Nanobody mutations against a DnaA C-terminal domain-containing protein

The surface covered by this nanobody was a mostly helical patch on the chromosomal replication initiator DnaA C-terminal domain-containing protein of Chloracidobacterium sp. It brought together stretches from near both ends of the target chain, and mixed charged side chains and glutamines with aliphatic ones. All structures and binding effects came from a computer model's assessment of the interface, and none was measured.

Target sequence: MLLLPFDADLLLNVIEQVFEMERENFFGSGKNKRIITAKEVFILIGKESGATITEMSRIVGLDQSNAGRRFDAARQKCKTDPEFESTWKKVQEQYKQRIALSHV

Starting nanobody: QVQLQESGGGLVQPGGSLRLSCAASGFGSARITYSWVRQAPGEGREWVSSITNDEGKIFYAKSVKGRFTIARDNVKNTLYLLMDSLKSDDTAVYYCAKVIFGGFDLSISWGQGTQVTVSS

Co-folded model of the target and the binder:
């Protein structure tokens, strides 16, 4: 099995498609539940892929403290929120397969 | 062992259409995603489109969205890629792939590929 570096652009493409969300809305400052969930899923998968909270905070437009809280919330939601878990799994699976299918 | 066989490739003029087919057998209710991937001469593989087994969720690469349509016939276990408004940049070998998710790992079964050539 090959170890591939974290590809933030690809993950954002997957999130855009799964959440049916424009990238500009993802980077916006809105507190819409869909946007918050998208950022939480992004941070969770980024950390699983070896990115740091510092890197994730810069990309999602949160300070490190807020990004850390989003990460902790996402981990808890995986245990307690079946809808979040289902969405996270869908994004993770699409991200992983596109990495694997595109690797030479 | 699952075998995938593509067909329907060929030579077409720009603006033309083709329908690719892939015979693909299922093995129960596992989490499966069927995908089309293409590879142009001298380039890496490029993901084109996917359809999931459970809800039939469909995804397209930006480069083909609006021109290509992925479809699956669950009775015949056949995957299709309908390609319209073809461009020279679409010239590639097209592969179907079956991606099975088993917890943390995934496995991929590949077809042999079918050549699509769009001559300008």
């Amino acid at each position: 099995m090959l170890l591939l570096p974290f590809d933030a652009d690809l993950l954002l493409n997957v999130i855009e498609q799964v959440f049916e969300m424009e990238r500009e809305n993802f980077f916006g400052s809105g507190k819409n539940k869909r946007i918050i969930t998208a950022k939480e899923v992004f941070i969770l998968i980024g950390k699983e892929s070896g990115a740091t909270i510092t890197e994730m905070s810069r990309i999602v437009g949160l300070d490190q403290s807020n990004a850390g809280r989003r990460f902790d919330a996402a981990r808890q939601k995986c245990k307690t929120d079946p809808e979040f878990e289902s969405t996270w799994k869908k994004v993770q699976e699409q991200y992983k397969q596109r990495i694997a299918l595109s690797h030479v | 062992q699952v075998q995938l066989q593509e067909s329907g490739g060929g030579l077409v003029q720009p603006g033309g259409s083709l329908r690719l087919s892939c015979a693909a057998s299922g093995f129960g209710s596992a989490r499966i995603t069927y995908s089309w991937v293409r590879q142009a001469p001298g380039e890496g593989r490029e993901w084109v489109s996917s359809i999931t087994n459970d809800e039939g969720k469909i995804f397209y690469a930006k480069s083909v969205k609006g021109r290509f349509t992925i479809a699956r016939d669950n009775v015949k276990n056949t995957l299709y890629l309908l390609m319209d408004s073809l461009k020279s940049d679409d010239t590639a070998v097209y592969y179907c792939a079956k991606v099975i998710f088993g917890g943390f790992d995934l496995s991929i079964s590949w077809g042999q590929g079918t050549q699509v050539t769009v001559s300008s």

Residues were numbered sequentially along each chain, without an antibody numbering scheme. At the start, the binder's CDR1 lay against target E93 and Q97, and its CDR2 against target Q17, V18 and Q94, while CDR3 and framework side chains gathered around target L101. Each mutant was made from and compared with the parent sequence, meaning the best design up to that point.

Mutating A to R at position 97, in the binder's CDR3, was predicted to impair binding severely. The alanine had only grazed target L101, and with arginine the model could not place the nanobody reliably. A long, charged side chain probably fitted poorly beside that leucine, and the parent sequence was kept.

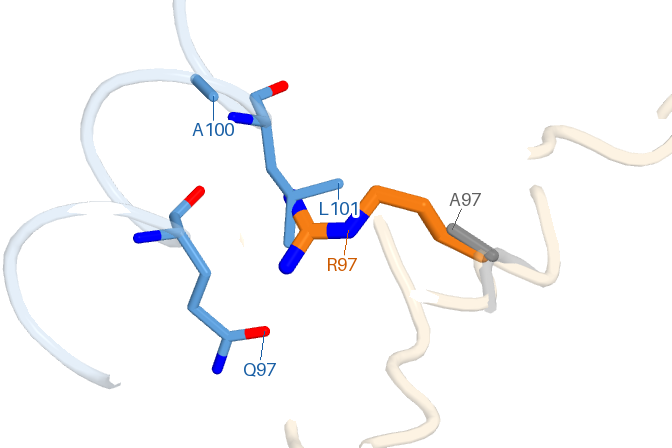
A to R at position 97, overlaid on the parent's pose, with the old side chain in gray, the new one in orange and target Q97, A100 and L101 in blue. These views use one predicted model apiece and draw its polar contacts as dashes; the text follows the consensus of the predictions, so the two can differ.

A mutant combining F to H at position 59 in CDR2 with V to S at position 99 in CDR3 was less likely to bind, by the model. Binder F59 had rested against target Q17, V18 and Q94, whereas histidine reached only Q17. Serine gave up the valine's contact with target L101 and hydrogen-bonded to Q97. Both mutations removed nonpolar contact, so either could have been responsible, and neither was retained.

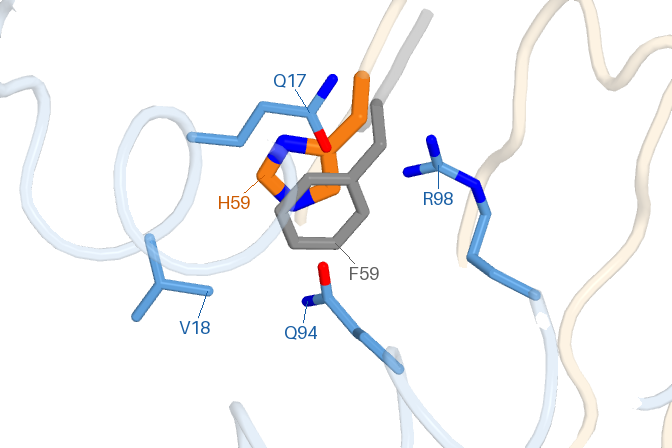
F to H at position 59, with target Q17, V18, Q94 and R98.

With F to H at position 101 in CDR3, predicted affinity increased. The phenylalanine had lain against target E93, and histidine touched both E93 and Q97. Elsewhere, binder T33 traded its contact with target Q97 for a hydrogen bond to Q94, and binder I108 lost touch with target A100. A smaller, polar ring plausibly suited the glutamate and glutamine better. This mutant became the parent sequence.

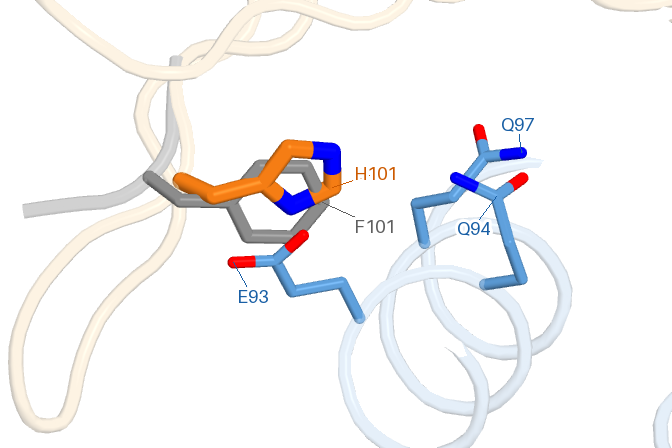
F to H at position 101, beside target E93, Q94 and Q97.

Changing R to N at position 31 in CDR1 together with E to R at position 55 in CDR2 was predicted to diminish binding greatly. Binder R31 had formed a salt bridge with target E93, and binder E55 another with target K90. Neither replacement held a steady contact. Losing these charge pairs was the likely cost, despite a new bridge from binder K62 to target E16, and the mutant was dropped.

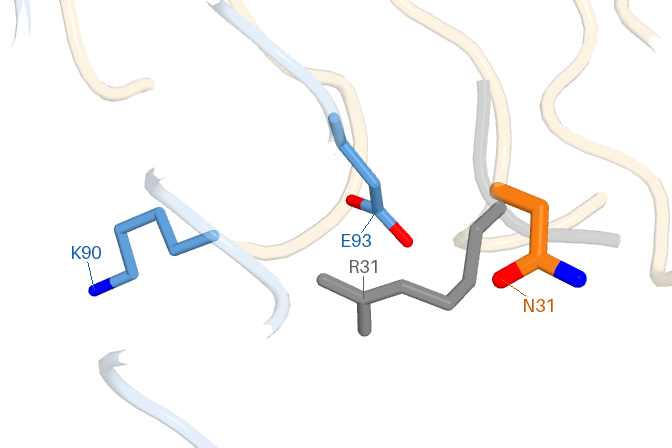
R to N at position 31, with target K90 and E93.

After mutation of I to W at position 108 in CDR3, predicted affinity decreased sharply. Isoleucine had sat against target L101, but the tryptophan mutant yielded no dependable bound structure. The indole may have been too bulky for this spot despite being hydrophobic, and isoleucine stayed.

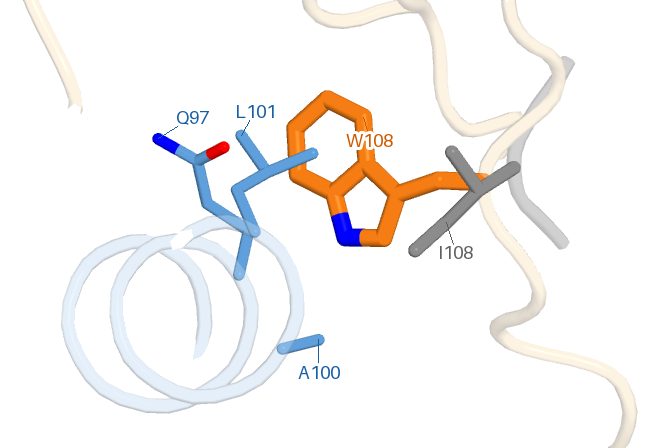
I to W at position 108, superimposed on the parent's pose near target Q97, A100 and L101.

The pairing of K to Q at position 57 in CDR2 with H to K at position 101 was far less likely to bind, by the model. Glutamine lost the salt bridge from binder K57 to target E20 and merely brushed K90. Lysine at 101 still met target E93 but no longer Q97. Hydrogen bonds from binder T33 and S50 also disappeared, as did the bridge between binder E55 and target K90. This wider disruption could not be assigned to either mutation alone, and both were discarded.

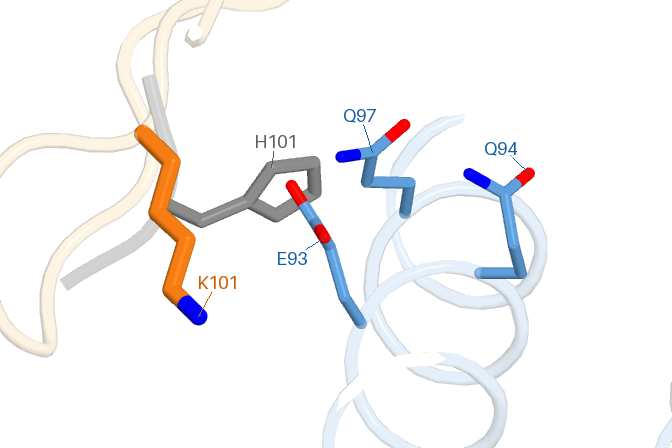
H to K at position 101, with target E93, Q94 and Q97.

Mutating T to L at position 33 in CDR1 and F to N at position 59 was predicted to impair binding heavily. In the parent sequence, T33 had hydrogen-bonded to target Q94, and F59 had covered target Q17, V18 and Q94. Leucine lacked the hydroxyl and asparagine the broad ring, but with no trustworthy pose for the mutant, that explanation remained tentative. The parent sequence stood.

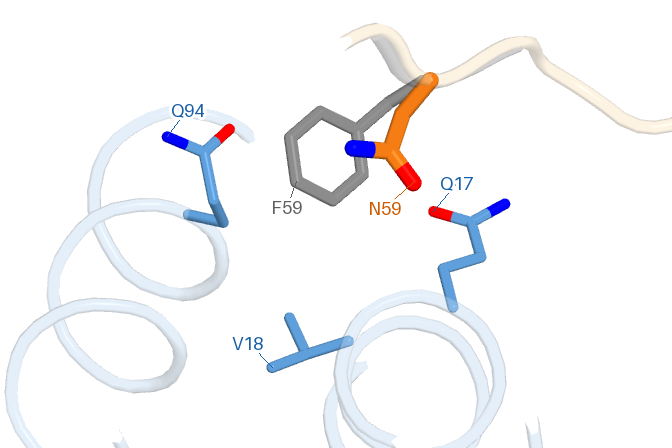
F to N at position 59, laid onto the parent's pose beside target Q17, V18 and Q94.

For R to Y at position 31, the decrease in predicted affinity was large. Tyrosine made no lasting contact where arginine had paired with target E93. Binder K57 also lost its bridge to target E20, and binder T33 its hydrogen bond to target Q94. As a single mutation, this pointed to the importance of the arginine itself, which was kept.

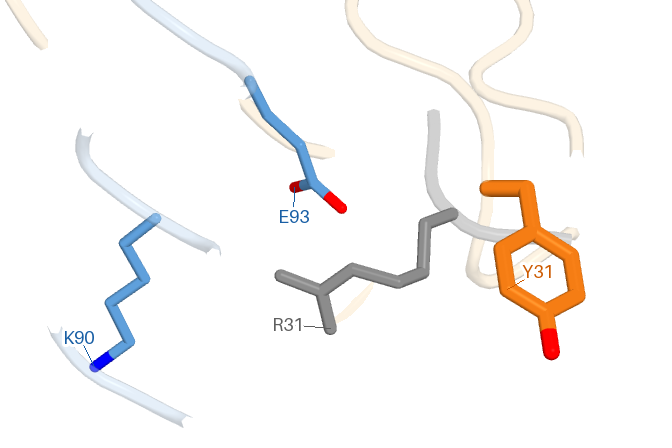
R to Y at position 31, near target K90 and E93.

Together, E to D at position 55 and K to F at position 57 were predicted to boost binding. The shorter aspartate preserved the salt bridge to target K90. Phenylalanine gave up the lysine's bridge to target E20 and settled against Q17, V18 and K90, while binder I108 regained contact with target A100. Covering the valine and the hydrocarbon part of K90 may have helped, although the two mutations were not tested separately. Both joined H101 in the new parent sequence.

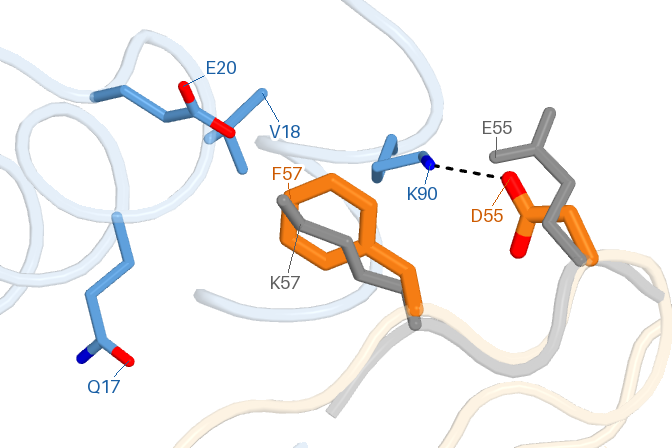
K to F at position 57 and E to D at position 55, with target Q17, V18, E20 and K90.

Mutation of L to T at position 106 in CDR3 left predicted affinity about the same. Leucine had leaned on target K96 and Q97, and threonine kept only Q97, while binder W110 picked up target V104. The contact with K96 seemed dispensable, but without a gain the parent sequence remained as it was.

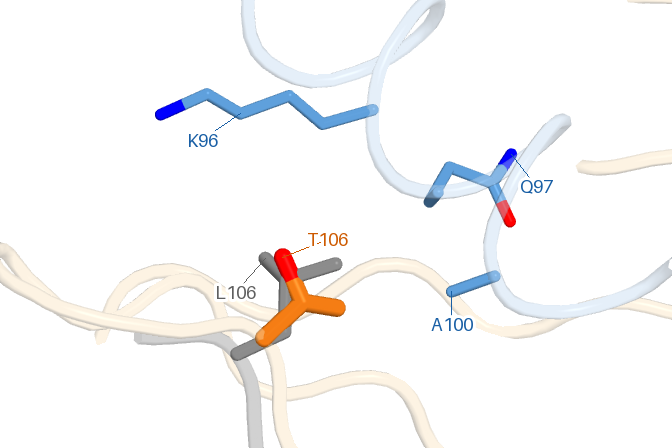
L to T at position 106, beside target K96, Q97 and A100.

Changing D to S at position 54 in CDR2 made no appreciable difference to predicted binding. Neither side chain engaged the target steadily, which probably explained why the charge could be removed. The mutation was not carried forward.

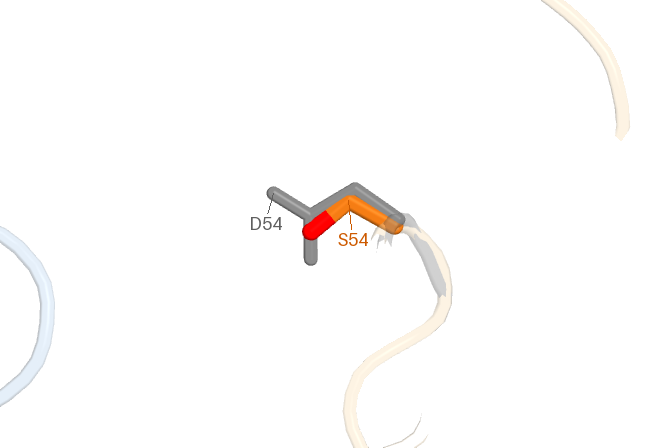
D to S at position 54, with no target residue close enough to be drawn.

A mutant with F to S at position 57 and F to Y at position 104 in CDR3 was about as likely to bind as the parent sequence, by the model. Serine replaced the ring's contacts with a hydrogen bond to target K90. Binder F104 had skimmed target K96, whereas tyrosine lay against target M1. Either the ring at 57 was not essential or the new contacts made up for it. The parent sequence was unchanged.

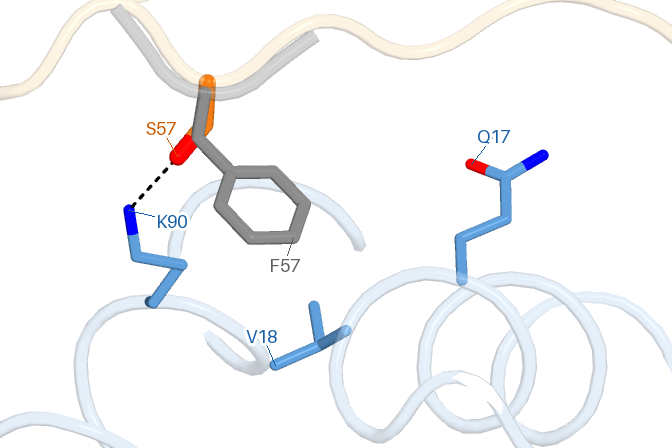
F to S at position 57, with target Q17, V18 and K90.

With L to D at position 106, predicted affinity held roughly level. Aspartate lost the leucine's contact with target Q97 and only just reached K96, forming no salt bridge despite the opposite charges. Like the threonine mutant, it suggested a tolerant position, and it was not adopted.

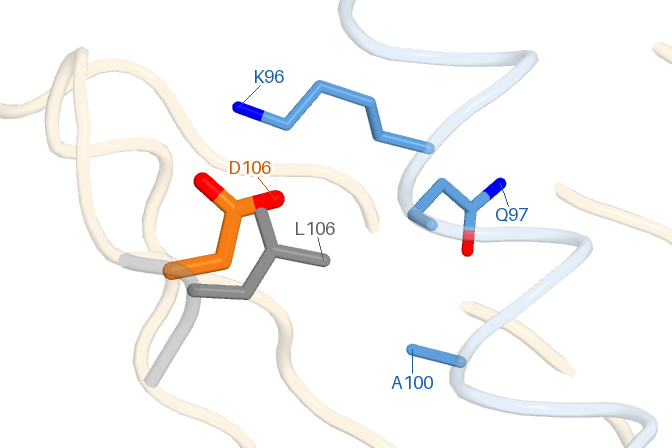
L to D at position 106, near target K96, Q97 and A100.

The mutation T to H at position 52 in CDR2 was predicted to diminish binding. Threonine had scarcely touched target Q94, and the larger histidine pressed against K90. Meanwhile, binder T33 lost its hydrogen bond to target Q94, and binder H101 its contact with target Q97. The added bulk may have unsettled these neighbours, and threonine was retained.

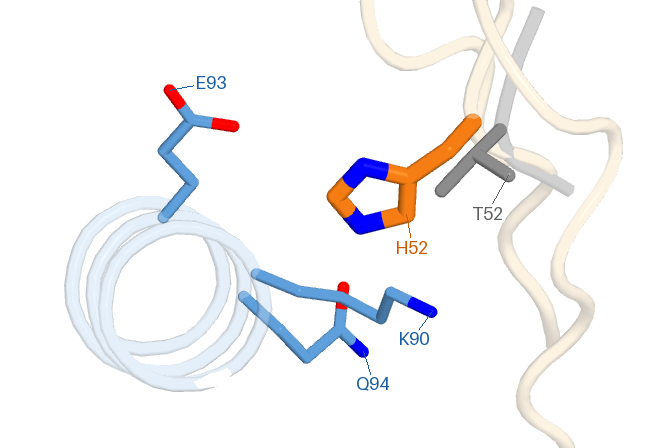
T to H at position 52, with target K90, E93 and Q94.

On mutation of R to G at position 31, predicted affinity decreased steeply. Arginine had lain along target K89 and E93, bridging to the glutamate despite the lysine's like charge nearby. Glycine kept none of this. No other contacts changed, which implicated the missing side chain, though added loop flexibility may have contributed. The mutant was set aside.

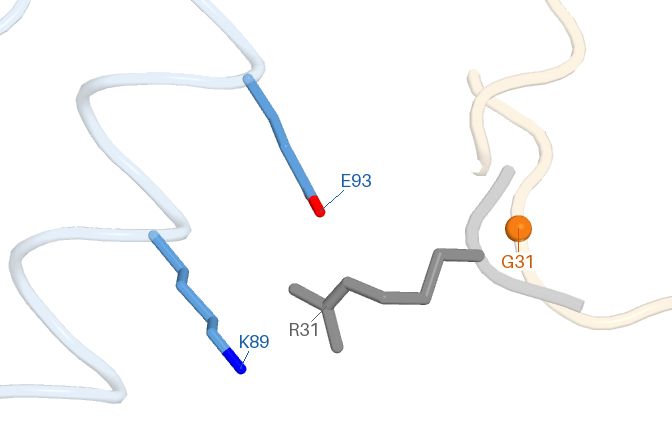
R to G at position 31, beside target K89 and E93.

Made in the parent sequence that now carried D55 and F57, R to Y at position 31 was again predicted to impair binding strongly. Tyrosine found no stable partner in place of the bridge to target E93. Binder S35 and S50 also lost their hydrogen bonds to target Q97, although T33 gained one. The altered CDR2 apparently had not relieved the need for arginine, which stayed.

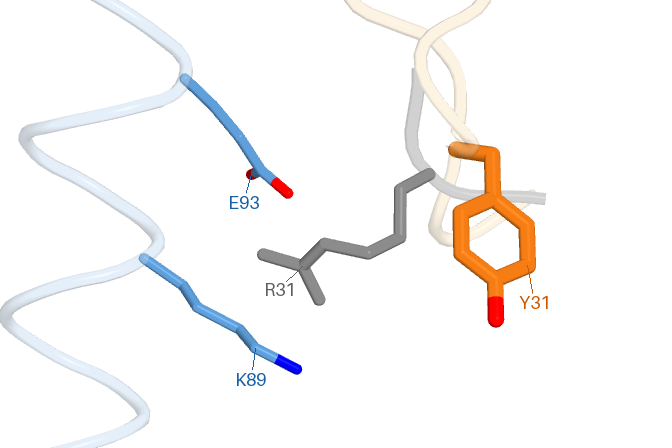
R to Y at position 31, with target K89 and E93.

The best design overall carried E to D at position 55, K to F at position 57 and F to H at position 101. By the model, it was far more likely to bind than the starting nanobody, and its interface was predicted with confidence.

Final sequence: QVQLQESGGGLVQPGGSLRLSCAASGFGSARITYSWVRQAPGEGREWVSSITNDDGFIFYAKSVKGRFTIARDNVKNTLYLLMDSLKSDDTAVYYCAKVIHGGFDLSISWGQGTQVTVSS

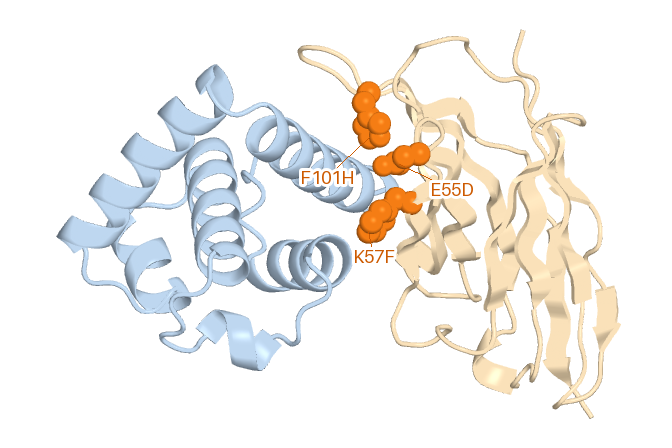
The whole final complex, with the target in pale blue, the binder in pale orange and the side chains that differ from the start as orange spheres.

Taken together, the predictions favored a binder that matched the target's charges, with arginine at 31 facing target E93 and an acidic residue at 55 facing target K90. Around target Q94 and Q97, they favored a design with small hydrogen-bonding side chains at binder positions 33, 35 and 50, and histidine at 101. Over target Q17 and V18, the preferred design had phenylalanines at 57 and 59, although these positions were only changed in paired mutations and 57 accepted serine in one. Target L101 was best surrounded by the binder's hydrophobic V37, V99, I108 and W110, while positions 54 and 106 tolerated the polar replacements tried. The predictions argued against replacing binder R31, making 59 and 99 polar together, or introducing large side chains at 52, 97 and 108.